User: How does this minibinder sit on its target, an HTH iclR-type domain-containing protein?
Target: MSSEDKYTSEQVQRVLRVLLALAGNEFRGMLLKEVATAADCTESNALRALENLRTAGLAERNTHDDKRWQLGPRLVQVAFAFDSALQRAQRDLDERRQRFTRNPN
Starting design: SESEEEEIAELRKEVKKALKELMKIVKKLIKEFEEEGDDKSANTFKRLLRMLERMESKVDQIEDKEILEAAEEFVEALMKLLKEVN

This is the structural model for those sequences.
């Protein structure tokens, strides 16, 4: 890669790191400072990446706390639909733990 | 209906095709970052690759047409972002 191509790649990598960070925090969303830390960049650069994602429909401000950023609504739908098998496995584990953590009778 | 089932089957095929194309791009980028010694970037794209592989393995379980359409839109958006680098 030339240095110009590497710089452009850095911007795309930053946007991707921000997207992946949001995917790990879809329930509460993330403060700009938290996004910057997760993406290993300045808050200014993190905000620019978040705005690029927002324009593409991949990110939005949290509905209940507009200081936080989260995945866009269509992407949340995709994430939940594709994680259904994992969610079922987690529920099965929780049920087993409840049986073991109750007083044995 | 039969018509909706055929549409869903076609959407699954399109999503799988898009996922395979995106995974090819992501694998190439991972290799390039590893050769440059940029392990942080390589690990970021490996996380994306694992997510895409999980999506591909589950596409045939998706019965909701709107979800399949959203998945294709997501994959195409990512491909556009990554191709602007190249």

Expert: Its second and third helices cover a largely hydrophobic helical surface, including target L16, L20, V78 and F82. Binder K40, R54 and E73 form salt bridges with target D40, D83 and R74, respectively. All structures and binding outcomes here are computed, not measured.

User: What do M55->K, E73->A and L81->V do?

Expert: Binding becomes much less likely, by the model, and no reliable pose emerges. Binder M55 lies against target F82, where a charge probably fits poorly, and alanine cannot keep E73's salt bridge. Either could matter, as could shortening L81.

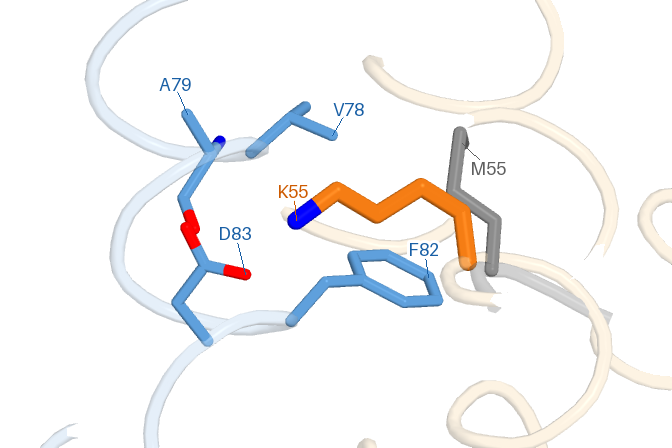
M55->K overlaid on the earlier pose near target F82, with the old side chain gray, the new orange and target residues blue. In every panel, a dashed line is a polar contact in that particular model; the discussion ignores those that don't recur across predictions.

User: And I67->M with E69->G?

Expert: The model rates this variant less likely to bind and cannot place it reliably. Methionine may fit target Q77 and A81 less well than I67 does, and glycine may loosen the binder's third helix.

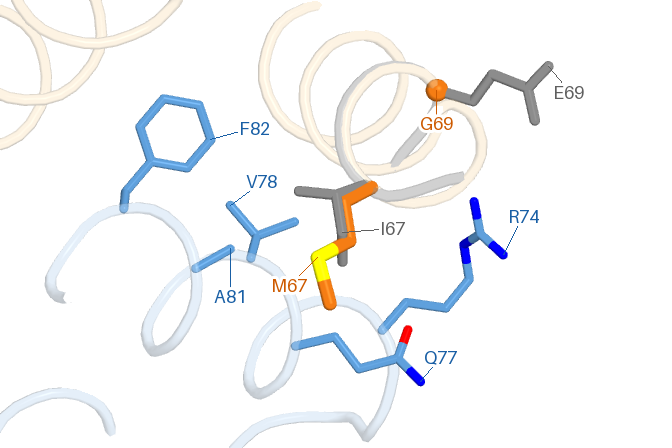
I67->M and E69->G overlaid on the earlier pose near target R74, Q77 and A81.

User: What about I67->V with A70->P?

Expert: Predicted binding is less likely, with the pose uncertain. Valine offers less surface than isoleucine, and proline may distort the helix where A70 meets target R74. The starting design remains the current lead.

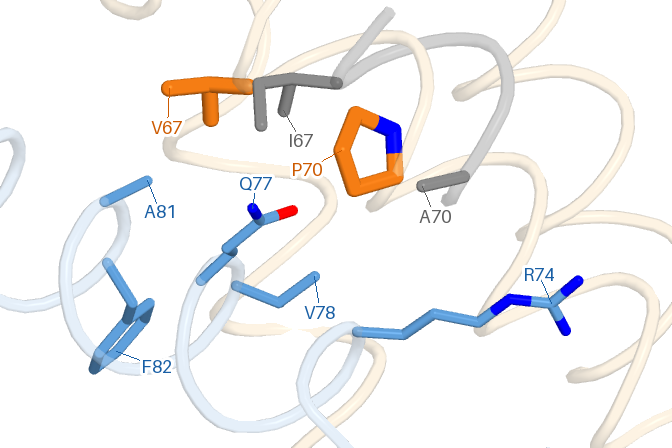
I67->V and A70->P near target R74, Q77 and A81.

User: Next, E32->K, S41->G and Q61->Y?

Expert: This variant is more likely to bind, by the model, and becomes the current lead. Unlike glutamine, binder Y61 engages the target, lying along A85 and A89 with a backbone hydrogen bond to R88. That plausibly outweighs losing S41's hydrogen bond to target Q13 and R54's salt bridge. Binder K32 makes no lasting contact.

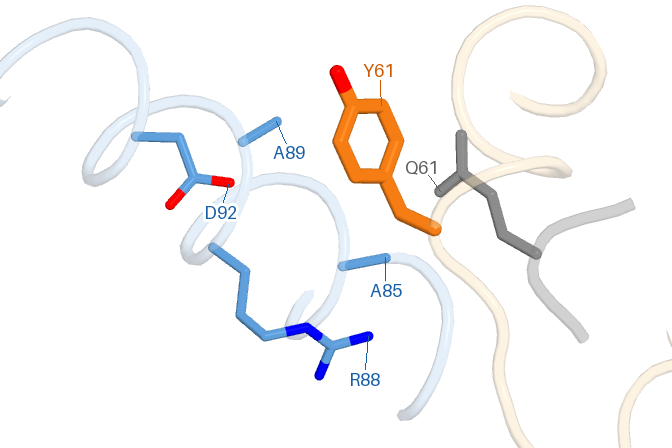
Q61->Y beside target A85, R88 and A89.

User: How do L81->W and L82->M fare?

Expert: They leave binding less likely in the model. Binder L81 nestles among target V12, V15 and L16, whereas tryptophan keeps only V15, suggesting it is too bulky. M82 loses leucine's faint contacts.

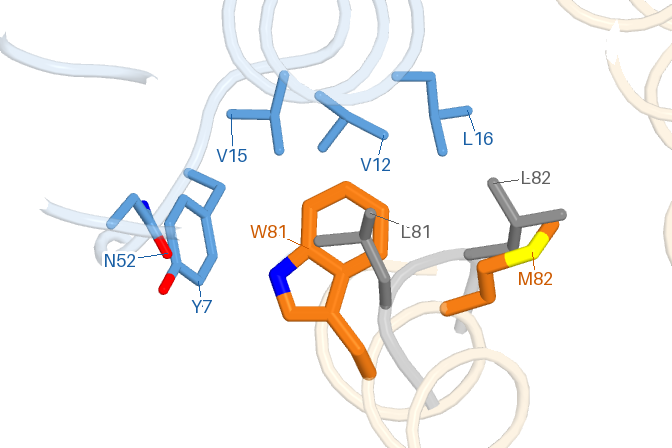
L81->W and L82->M near target V12, V15 and L16.

User: And E63->D with E84->K?

Expert: The model finds binding more likely, so both join the current lead. Binder position 63 stays off the target, and 84 still only grazes target T8 and V12. Binder T44 gains a hydrogen bond to target R17, but the changed residues' own contacts don't explain the result.

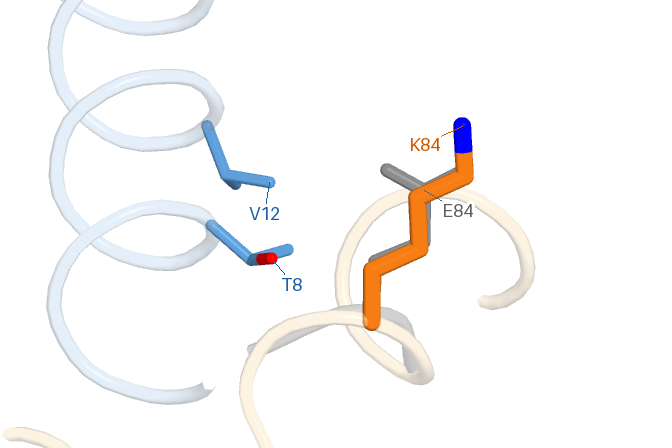
E84->K near target T8 and V12.

User: What comes of K40->R and M79->L?

Expert: The predicted chance of binding is about the same, so neither is kept. Arginine preserves the salt bridge to target D40 and adds a hydrogen bond to its backbone, but still sits near the like-charged target R17. Binder position 79 has no lasting contact.

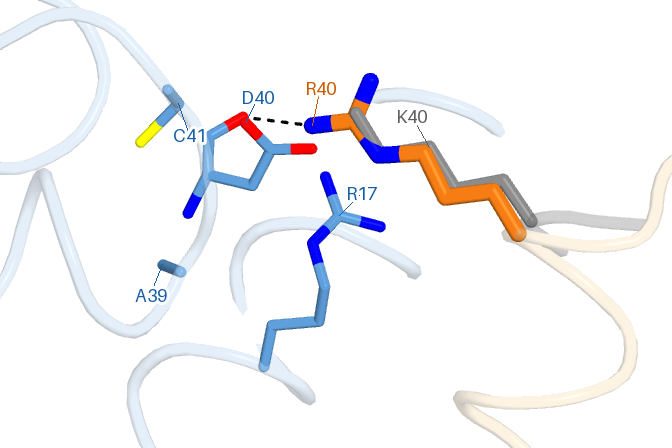
K40->R beside target D40 and R17.

User: How about G41->N with R47->F?

Expert: This pair is much less likely to bind, by the model, and has no dependable pose. Asparagine adds bulk near target Q13, while a rigid ring replaces the flexible arginine lying on target L20. Their effects can't be separated.

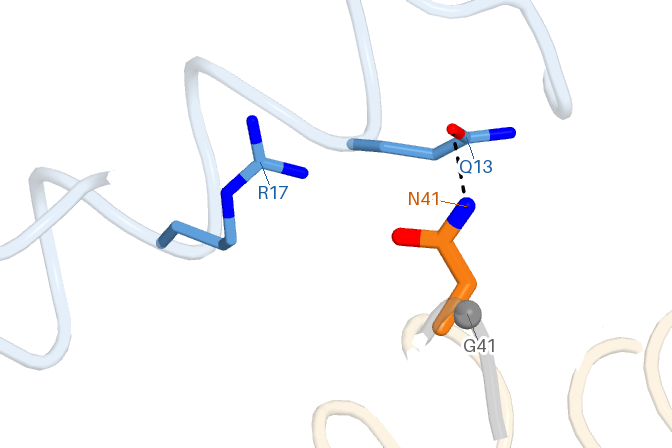
G41->N near target Q13 and R17.

User: And L48->F with E73->K?

Expert: Modelled binding becomes far less likely, with no settled pose. Phenylalanine may crowd target L16, which L48 touches, and lysine puts a positive charge where glutamate pairs with target R74.

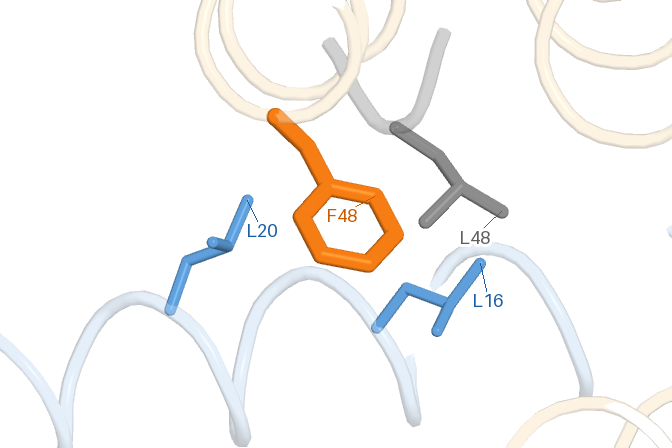
L48->F near target L16 and L20.

User: What happens with A70->T and A71->L?

Expert: Binding is about as likely as before in the model, and the current lead stands. Binder T70 adds a hydrogen bond to target R74 and reaches target V78, while L71 stays on target F82. However, binder V59 leaves target F82 and binder I62 leaves target A81, perhaps cancelling the gains.

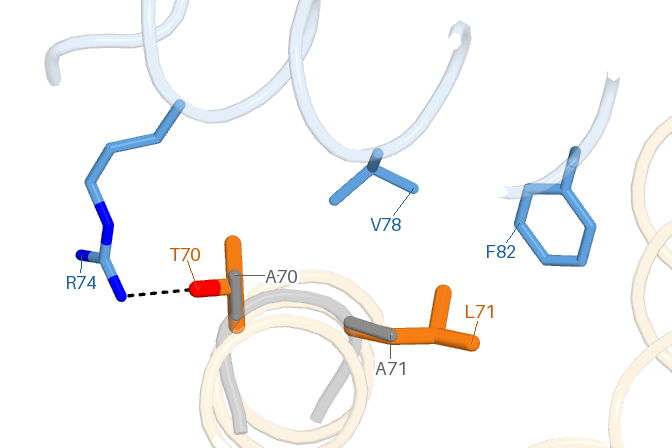
A70->T and A71->L beside target R74, V78 and F82.

User: And L82->V with V85->A?

Expert: The model sees little difference, and neither is carried forward. The binder's new alanine still reaches target V12, and its position 82 only brushes the target either way, so this edge seems to tolerate smaller side chains.

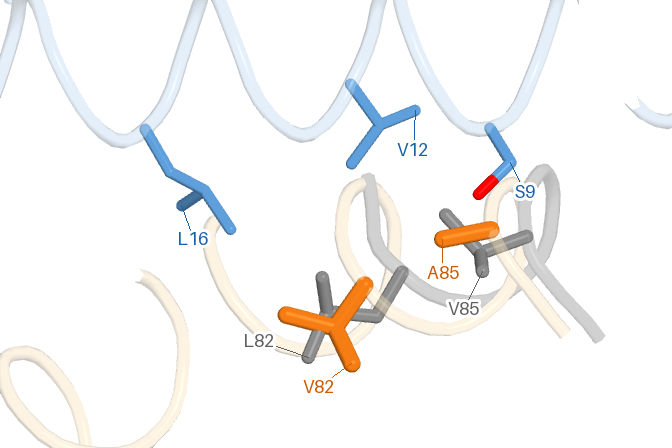
L82->V and V85->A near target V12 and L16.

User: What about F45->M, I62->S, E73->Q and L82->E?

Expert: Together they make binding much less likely, by the model, leaving no trustworthy pose. The binder gives up a ring against target L16, a hydrophobic side chain against target A81 and F82, and the charge pairing with target R74. No single change can be blamed.

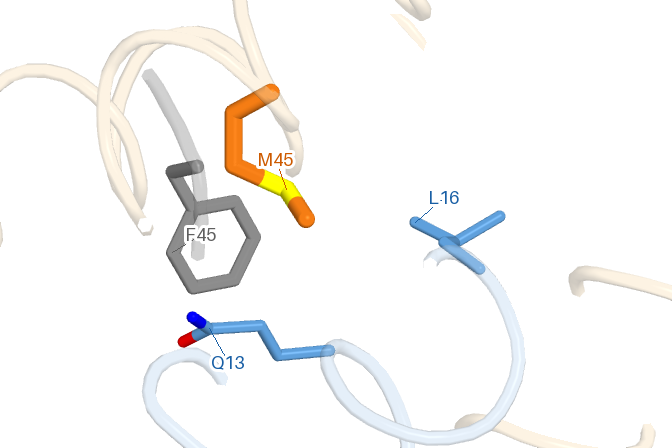
F45->M near target Q13 and L16.

User: Next, K16->R, K58->A, I62->V and K65->P?

Expert: Binding is predicted to be more likely, making this the current lead. Binder A58 trades target F82 for A85 while keeping L86, and binder V62 retains target F82. Binder Y61 gains a hydrogen bond to target D92, and binder R54 meets target L86. Removing the long lysine at 58 may let the helices settle together. Binder R16 and P65 make no lasting contact.

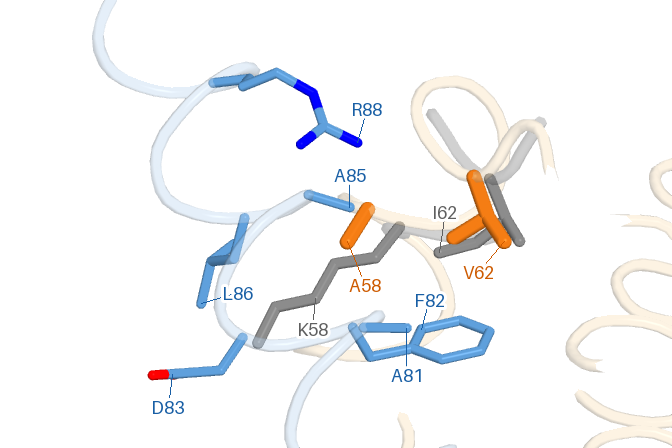
K58->A and I62->V near target F82, A85 and L86.

User: How do E4->L, S57->A and A77->I do?

Expert: By the model, this variant is more likely to bind, and it takes over as the current lead. Binder I77 reaches target L58, which alanine does not, a hydrophobic contact that may explain the gain. Binder A57 skims target L86 and A89 as serine does, and L4 stays clear.

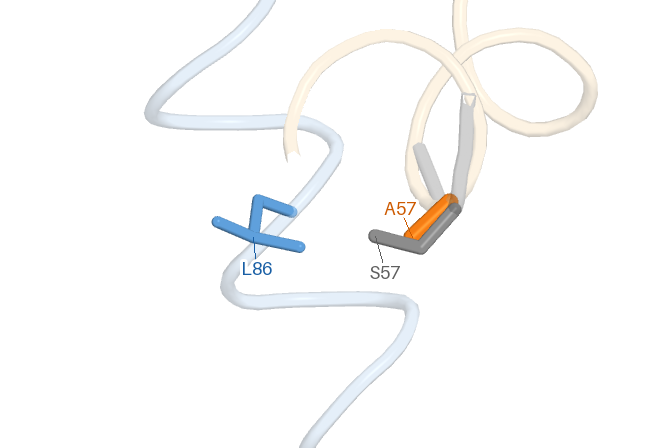
S57->A near target L86.

User: And M55->F, A58->I, A70->Y and F74->Y?

Expert: The model makes binding far less likely. The larger side chains touch more of the target, yet binder V59 and I67 lose target F82. Binder Y74 hydrogen-bonds to the backbone of target L75 but leaves target L19. The combined bulk may disturb the fit.

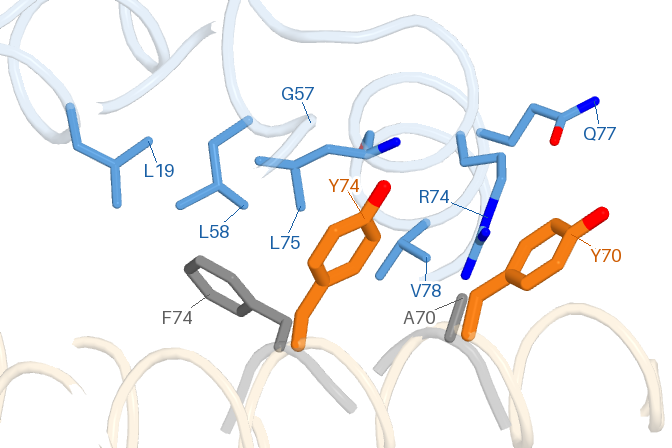
A70->Y and F74->Y near target L19, R74, L75 and V78.

User: What do Y61->H and E73->P give?

Expert: A variant less likely to bind, according to the model. Histidine keeps target A85 and A89 but loses tyrosine's hydrogen bond to target D92. Proline removes the salt bridge to target R74 and may bend the binder's helix.

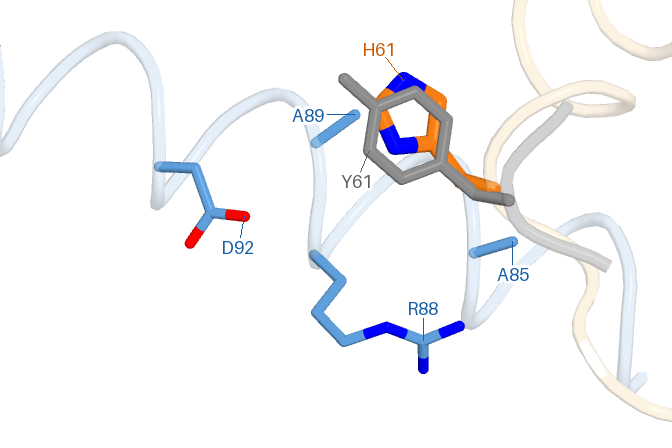
Y61->H near target A85, A89 and D92.

User: How about L48->V with A70->F?

Expert: Predicted binding becomes more likely, and both enter the current lead. Binder F70 extends beyond target R74 to L75 and V78, plausibly covering hydrophobic surface that alanine leaves open. Binder V48 keeps target L16. Elsewhere, binder A58 gains target F82, and binder F74 gains target L58.

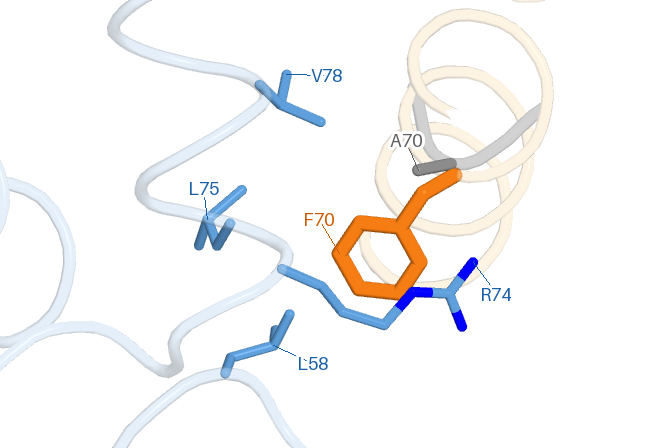
A70->F beside target R74, L75 and V78.

User: And G41->N, A57->V and F70->W?

Expert: These are much less likely to bind, by the model, despite new contacts. Binder N41 hydrogen-bonds to target Q13 and R17, and binder V57 rests on target L86. But binder W70 exchanges target L75 for Q77, binder F74 loses target L19, and binder T44 no longer lies against target R17. Added bulk may be shifting the interface.

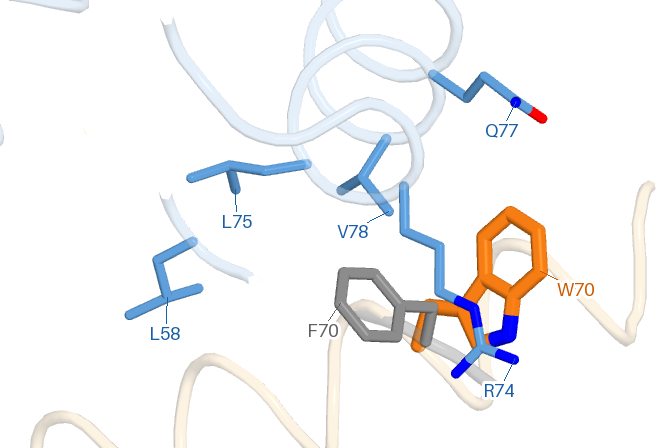
F70->W near target R74, L75, Q77 and V78.

User: Which design comes out best?

Expert: The lead that gained L48->V and A70->F. The model gives it a confident interface and rates it far more likely to bind than the start.
Final design: SESLEEEIAELRKEVRKALKELMKIVKKLIKKFEEEGDDKGANTFKRVLRMLERMEAAVDYVDDPEILEFAEEFVEILMKLLKKVN

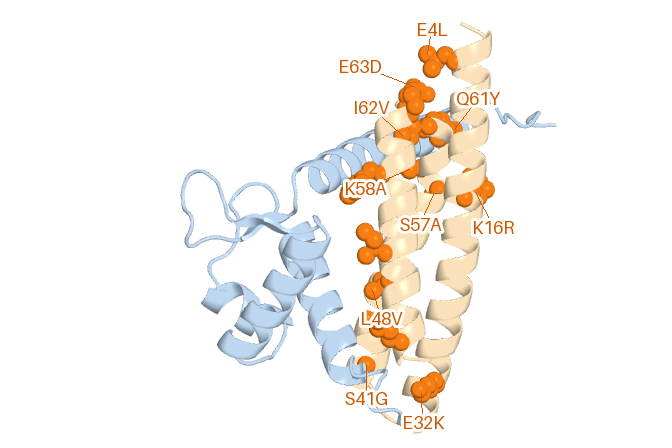
The final complex, with the target pale blue, the binder pale orange and side chains differing from the start as orange spheres.

User: So what does this target want from a binder?

Expert: The predictions favor fitted hydrophobic contacts with polar pairings at the edges, though changes came in groups, so individual roles are inferred. Binder M55, V59, V62, I67 and A71 surround target F82, with a small alanine at 58. Binder F70, F74 and I77 cover the patch around target L58 and L75. Binder F45 and V48 meet target L16, and binder L81 meets target V12.

At the edges, the model favors binder Y61 reaching target D92, a positive side chain at binder 40 for target D40, and binder E73 for target R74. Every variant replacing E73 fares worse, as does every one replacing I67 or carrying N41. The predictions also argue against proline at binder 70 or 73, tryptophan at 70 or 81, and enlarging several interface side chains at once.